User: The target is a DUF4376 domain-containing protein from Pseudomonas: MMKTYARIEDVVVVELFETDGDISEMFHPDLVWVVVPDGADVACGWTYAAGKFSAPVVPAPTAEEMKAKIAERRWQQVQAGTNADGVHLDTSDTSQVKITGAALEATLDSTYSCDWKAADGSWVTLSATQILAIARAMRAYIQACYDREKALAEEVDAGTFTEAMLDEGWPT

The starting design is an 84-residue minibinder: MSDDDDISEKIEALIDDALAKFADRLKGATPEEREKIIERLKKMLKFVAQDVGMSKKRLRKLLYQFFEREEREALLKALEEIDQ

Structure prediction before any mutation:
């Protein structure tokens, strides 16, 4: 009957070997072989101690790693868009540049207008006043995203941050 | 990834281009045109400081870069009055 054996060095599984033979006769007697129970999910890198196989311990994330996750999540929220006055505003990087350029024109020429492609693919003509209102709404939304990131970074520093918080408290 | 830096660079380029255009228009402007251009630039400065979020320090540097003394003094005065 085929059995799987784990070779142990310093409590770590370093090799797996399958045989129907006598493992003690196949290898140097200084090598430590332990039978792996049928159906057990043991791999190299696992530990063996006190008669038990254990999965490798994954180190807890550092504060730097947690803050990097928060920054990535903030970036995703910034890209997701926001709703103002019943209309969805595209807040992607490209739209931020486009609306800022249009808003600069609107400050320099009060008669400026532009056609804007809405998220549903329809076209809307925007006056200078509407362009400035959209730019301000987008700015406020993006600032709220960064405010949430700061609050989460403070939770990291306080030792109270949890992964679940990445899915909570973001502006909509 | 440098997406945030790329956006900031594009926005600053838009601001630089707008300032350069109006600085050039001032060179040929009548006194009446000059007054209108200065008022529009004051509105642009307010938008850039308050809504884009560019620091007054950076904006002062741009005003020294693009405008001659008379226009620059008017724009600097307006800039210092903006709440940030």
């Amino acid at each position: 009957m085929m059995k799987t054996y784990a070779r142990i060095e310093d409590v770590v599984v370093v090799e797996l070997f399958e045989t129907d033979g006598d493992i003690s006769e196949m290898f140097h007697p200084d090598l430590v072989w332990v039978v792996v129970p049928d159906g057990a999910d043991v791999a190299c890198g696992w530990t063996y101690a006190a008669g038990k196989f254990s999965a490798p311990v994954v180190p807890a994330p550092t504060a730097e790693e947690m803050k990097a996750k928060i920054a990535e999540r903030r970036w995703q929220q910034v890209q997701a868009g926001t709703n103002a006055d019943g209309v969805h505003l595209d807040t992607s990087d490209t739209s931020q540049v486009k609306i800022t350029g249009a808003a600069l024109e609107a400050t320099l020429d009060s008669t400026y207008s532009c056609d804007w492609k809405a998220a549903d693919g329809s076209w809307v003509t925007l006056s200078a006043t509407q362009i400035l209102a959209i730019a301000r709404a987008m700015r406020a939304y993006i600032q709220a995203c960064y405010d949430r990131e700061k609050a989460l970074a403070e939770e990291v520093d306080a030792g109270t941050f949890t992964e679940a918080m990445l899915d909570e408290g973001w502006p909509t | 990834m440098s997406d945030d830096d790329d956006i900031s660079e594009k926005i600053e380029a838009l601001i630089d281009d707008a300032l350069a255009k109006f600085a050039d228009r001032l060179k040929g402007a009548t006194p009446e045109e000059r007054e209108k251009i200065i008022e529009r630039l004051k509105k642009m400065l307010k938008f850039v400081a308050q809504d884009v979020g560019m620091s007054k320090k950076r904006l002062r540097k741009l005003l020294y870069q693009f405008f001659e003394r008379e226009e620059r003094e008017a724009l600097l005065k307006a800039l210092e009055e903006i709440d940030q």

Where do they meet?

Expert: The binder's first two helices cover a mostly helical site. The target's Val97, Ala103, Leu104, Leu108, Leu132 and Ala135 offer nonpolar surface, bordered by Asp93, Arg136 and Arg139. All structures here are models, so every effect on binding is a prediction, not a measurement.

User: What does the first trial do, with D3K, M44L and D51W in the binder?

Expert: It is predicted to bind worse, so the start remains the reference. Lys3, in the opening loop, removes a like-charge pairing with target Asp93. In helix 2, however, Leu44 loses target Leu108, and Trp51 gives up the salt bridge to target Arg136. No single mutation can be blamed.

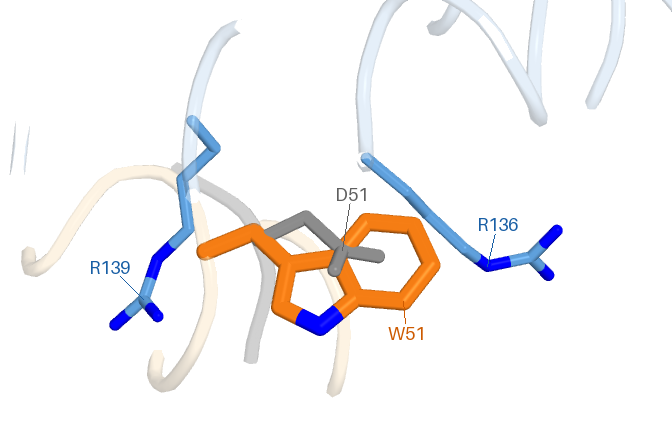
D51W beside target Arg136 and Arg139, with the old side chain gray, the new one orange and target residues blue. Throughout, dashed lines are the polar contacts of just the one model drawn; only those that persist from model to model count as bonds in the text.

User: And G53Y, in the loop after helix 2?

Expert: Predicted binding is about the same. Glycine only grazes target Arg139, while tyrosine rests against Arg139 and Gln143. The added contact brings no clear gain and is not kept.

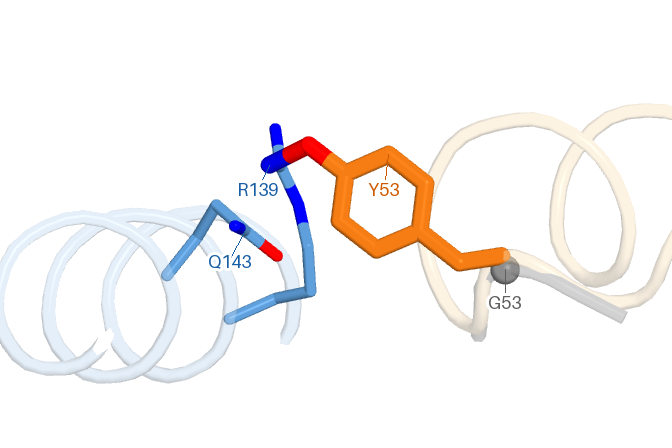
G53Y with target Arg139 and Gln143.

User: What about D3P?

Expert: It is computed to be neutral and is left out. Proline removes the negative charge near target Asp93 and just brushes that residue and Trp75, suggesting the repulsion costs little.

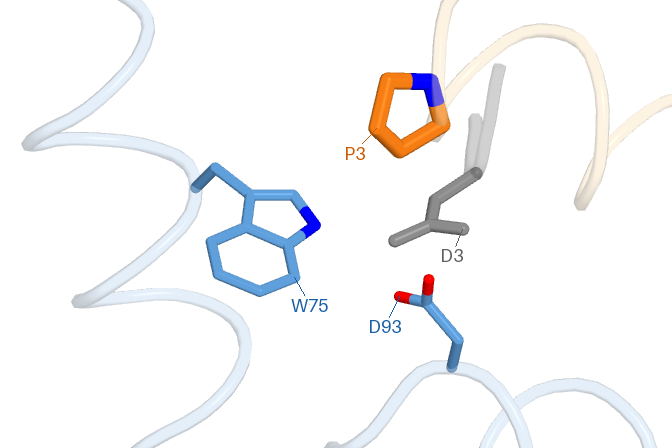
D3P with target Trp75 and Asp93.

User: How does K43I fare, in helix 2?

Expert: This variant is predicted to bind better and becomes the reference. Both side chains only skim target Thr107, so the benefit may be indirect. The binder seems to settle differently: Ala18 meets target Leu104, Lys21 meets Leu108, and Arg25 hydrogen-bonds to the Leu108 backbone, while helix 2 sheds some contact.

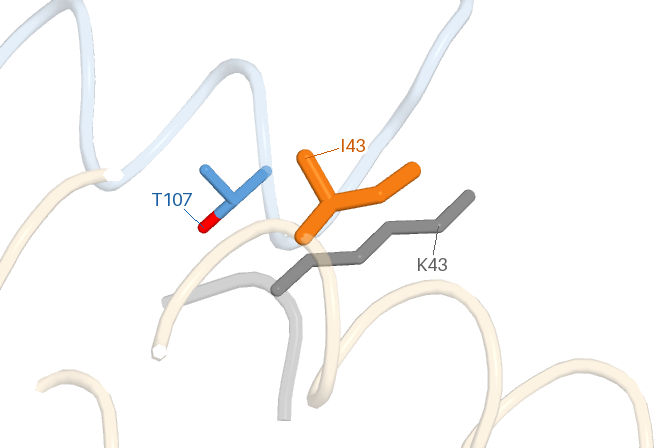
K43I with target Thr107.

User: What if D4M, I15V, R25V and F47L come together?

Expert: Expect a much weaker binder. Met4 loses a hydrogen bond to target Tyr146. In helix 1, Val15 withdraws from target Leu104 and Val25 cannot make arginine's hydrogen bond. Leu47, smaller than phenylalanine, no longer reaches target Leu132 or Ala135. Any of these losses could contribute.

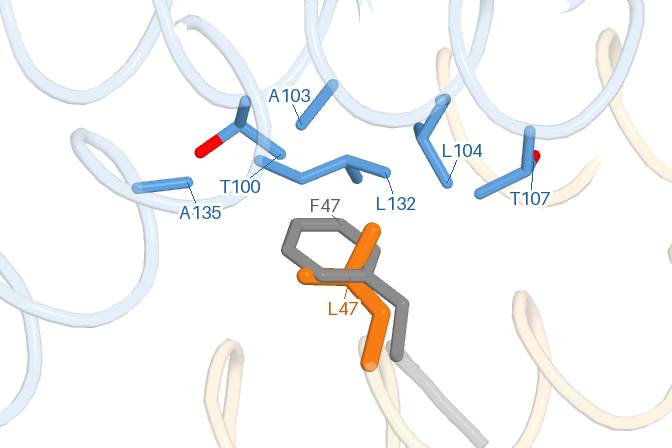
F47L with target Thr100, Ala103, Leu104, Thr107, Leu132 and Ala135.

User: And V48K alone, in helix 2?

Expert: It is computed to be highly unfavorable, and no reliable complex emerges. Valine has only slight contact with target Leu104, but a long, charged side chain may fit poorly beside that nonpolar surface or disturb the binder's own packing.

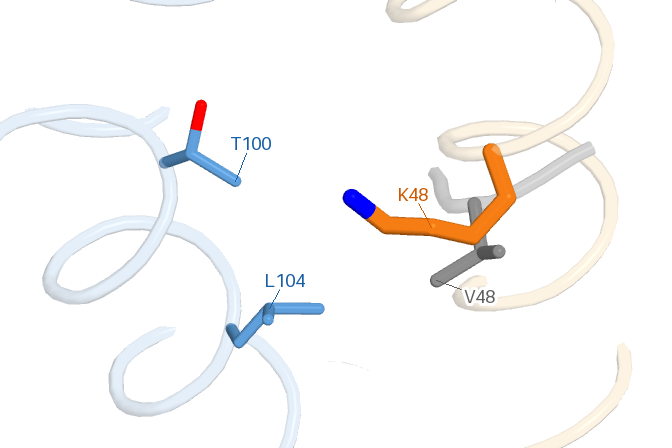
V48K with target Thr100 and Leu104.

User: What does V52E do, at the end of that helix?

Expert: The design is predicted to bind worse. Valine has a backbone hydrogen bond with target Arg139, whereas glutamate forms a salt bridge with it and hydrogen-bonds to Thr100. Yet the helix 1 contacts that arrived with K43I disappear, so the new bonds may come at the expense of overall fit.

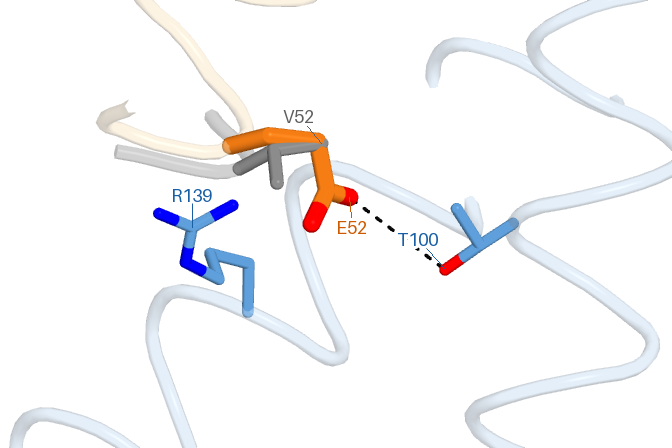
V52E with target Thr100 and Arg139.

User: How about M1L, K21L, R40L and D51Q?

Expert: The combination is expected to be a far weaker binder, with no dependable placement on the target. In the reference, Met1 lies against target Tyr146, Lys21 against Leu108, and Asp51 pairs with Arg136. Arg40, in helix 2, hydrogen-bonds to the backbone of target Ala106 and Thr107, which a leucine side chain cannot do. The cause is not isolated.

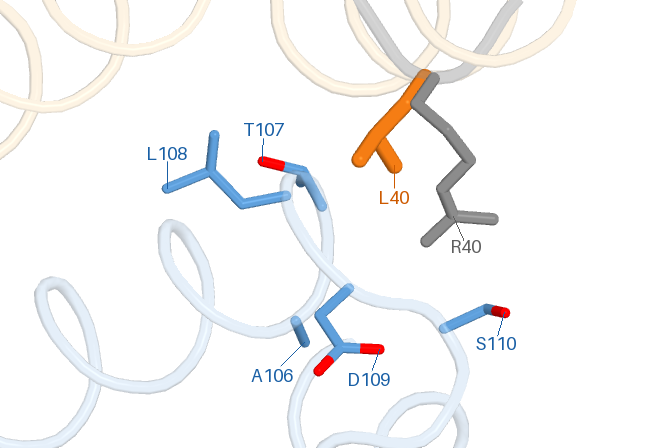
R40L laid onto the reference pose, with target Ala106, Thr107, Leu108, Asp109 and Ser110.

User: And L14T, F22K and D51S?

Expert: Together they are computed to be unfavorable. In helix 1, Thr14 leans on target Leu104 and Lys22 keeps phenylalanine's contact with Leu108. The short Ser51 hardly reaches target Arg136, and binder Ala18, Lys21 and Arg25 lose their contacts, which may matter too.

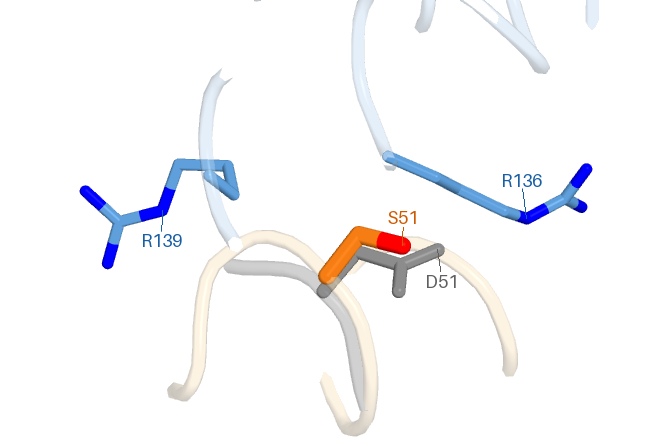
D51S with target Arg136 and Arg139.

User: What follows from D4M, F22L, I43Q and M44H?

Expert: This set is predicted to bind much worse. Leu22 and Gln43 keep similar contacts, and His44 gains a hydrogen bond to target Thr107. But Met4 drops the bond to target Tyr146, and helix 1 loses the contacts gained with K43I. Polar histidine may also suit target Leu104 less than methionine does.

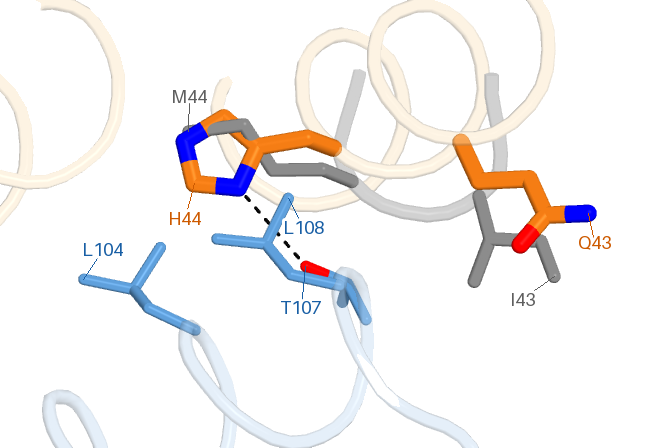
M44H and I43Q with target Leu104, Thr107 and Leu108.

User: What about I7P, R25E and D51E?

Expert: A much weaker binder is expected. Glu51 preserves aspartate's interactions, so suspicion falls elsewhere. Pro7 still touches target Asp93 but may distort the start of helix 1, and Glu25 cannot donate a hydrogen bond to the target's Leu108 backbone. Binder Arg40 also leaves target Ala106 and Thr107.

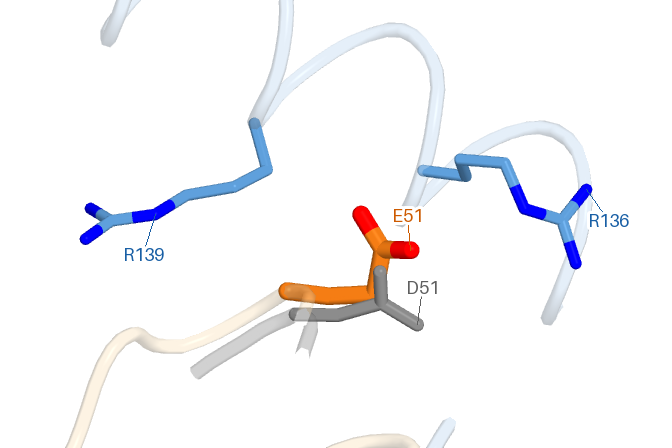
D51E with target Arg136 and Arg139.

User: And I7Q by itself?

Expert: Computed binding is essentially unchanged, so the reference stands. Glutamine keeps isoleucine's contact with target Asp93 and adds a hydrogen bond to Gln96. This polar edge seems to accept either side chain.

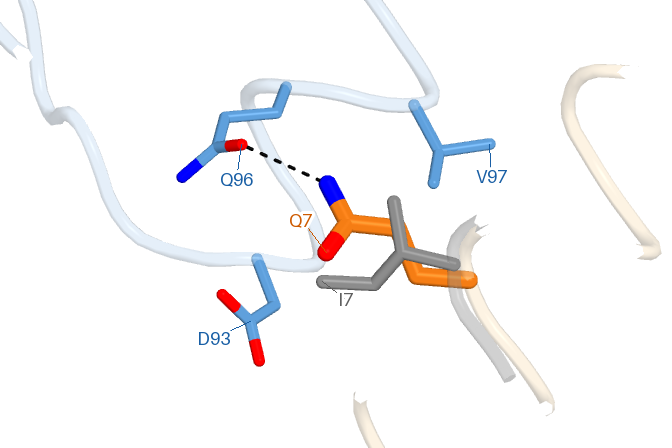
I7Q with target Asp93, Gln96 and Val97.

User: How do F22E, R25K, F47M and D51I fare?

Expert: They are predicted to bind about as well as the reference, and are not adopted. Glu22 still meets target Leu108, while Lys25 loses its hydrogen bond there. Met47 trades target Leu132 and Ala135 for Thr107. Ile51 forfeits the salt bridge but lies against target Ala135 and Arg136, so nonpolar contact may compensate.

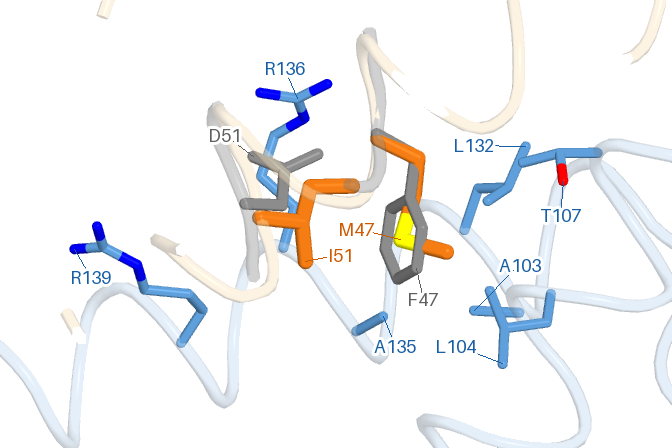
F47M and D51I with target Ala103, Leu104, Thr107, Leu132, Ala135, Arg136 and Arg139.

User: What happens with M1S, S2N, D3F and I7Q?

Expert: The group is computed to be favorable and becomes the reference. Ser1 lets go of target Tyr146, but Asn2 takes over that contact and hydrogen-bonds to Gln143. Phe3 removes the charge near target Asp93 and brushes Gln96 and Thr100. Gln7 bonds to target Gln96 and the Asp93 backbone. Since I7Q alone is neutral, the loop mutations probably contribute, perhaps jointly with it.

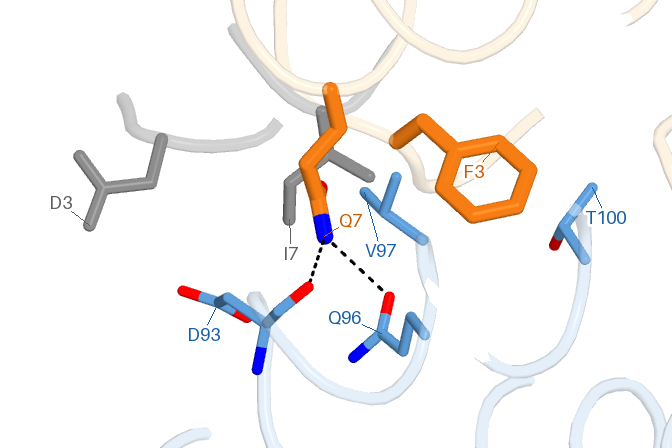
I7Q and D3F with target Asp93, Gln96, Val97 and Thr100.

User: And D51Q alone?

Expert: It is expected to be an equally strong binder, and the reference stays. Glutamine loses the salt bridge but still rests on target Arg136 and adds a backbone hydrogen bond with Arg139. The negative charge appears dispensable.

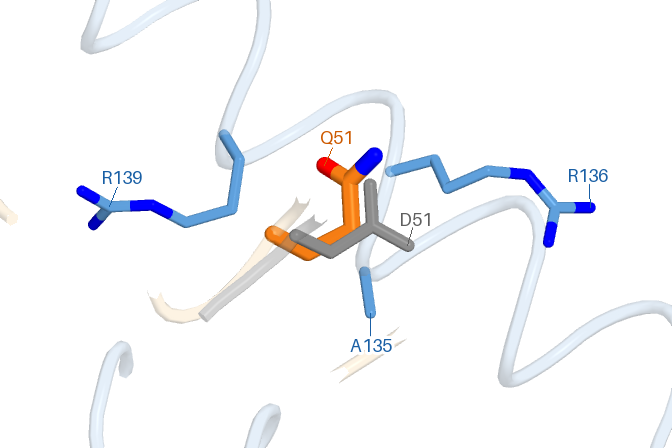
D51Q with target Ala135, Arg136 and Arg139.

User: What about I11Y, L14V, F47K and V48I?

Expert: The result is predicted to bind far worse, with no trustworthy bound arrangement. In the reference, Ile11 of helix 1 covers target Val97 and Thr100, while Leu14 and Val48 lightly touch Leu104. Tyrosine may crowd the interface, and Lys47 would bring charge to the nonpolar patch phenylalanine occupies. Neither explanation is tested separately.

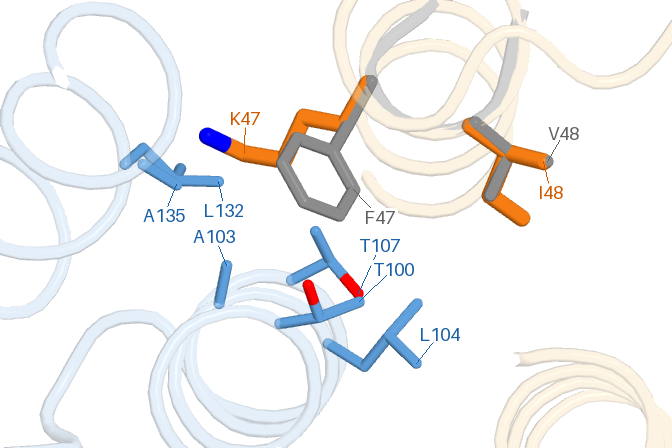
F47K and V48I laid onto the reference pose, with target Thr100, Ala103, Leu104, Thr107, Leu132 and Ala135.

User: And M44F, D51Q and A78L?

Expert: This design is expected to be a stronger binder and becomes the reference. Phe44 meets target Leu104 and Thr107 as methionine does, and binder Ile43 now settles against Thr107. Gln51 stays on target Arg136, while Leu78, in helix 4, has no lasting target contact. With D51Q neutral alone, a snugger aromatic fit at 44 is plausible, though Leu78 could help indirectly.

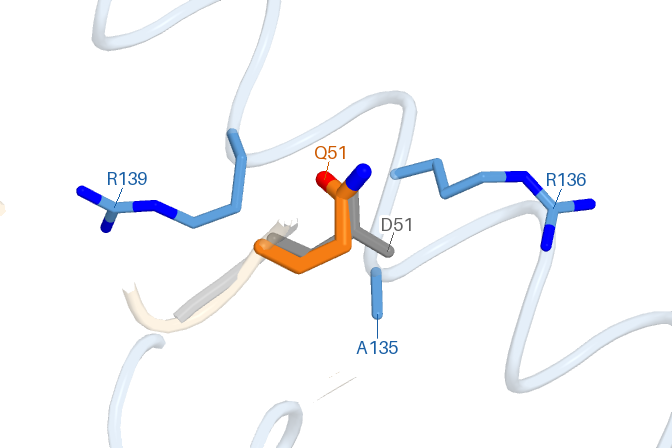
D51Q with target Ala135, Arg136 and Arg139.

User: Which design is best overall?

Expert: That one, which is predicted to bind far better than the start and has a confidently modelled interface. It carries M1S, S2N, D3F, I7Q, K43I, M44F, D51Q and A78L: SNFDDDQSEKIEALIDDALAKFADRLKGATPEEREKIIERLKIFLKFVAQQVGMSKKRLRKLLYQFFEREEREALLKLLEEIDQ

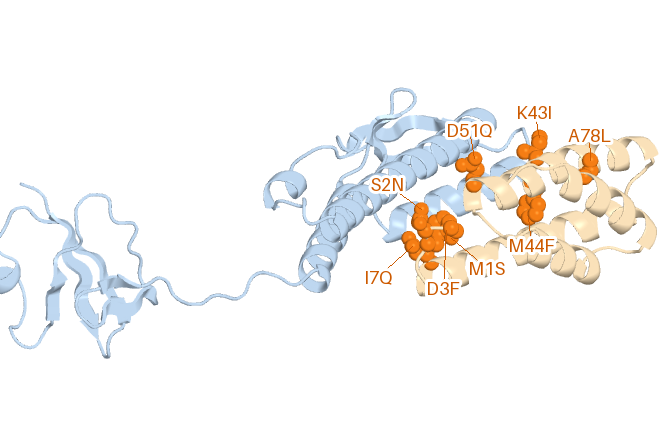
The final complex, with the target pale blue, the binder pale orange and the changed side chains as orange spheres.

User: So what does this target want from a binder?

Expert: The predictions favor a nonpolar center. Binder Ile11 covers target Val97 and Thr100, while Ile15, Phe44 and Phe47 gather around Leu104, with Phe47 extending to Leu132 and Ala135. Isoleucine is preferred to lysine at 43, and binder Ala18, Lys21 and Phe22 surround target Leu108.

At the edges, the favored design uses hydrogen bonds: Arg25 and Arg40 to the target backbone from Ala106 to Leu108, Gln7 to Asp93 and Gln96, and Asn2 to Gln143. Position 51 lies against target Arg136 but needs no charge. Many of these preferences rest on grouped mutations, so they are tentative.

The predictions argue against lysine at 48 and glutamate at 52 and, less directly, against charge at 47, proline at 7, or losing the hydrogen-bond donor at 40. An added salt bridge or contact is no guarantee of better predicted binding, especially if helix 1 slips away from target Leu108.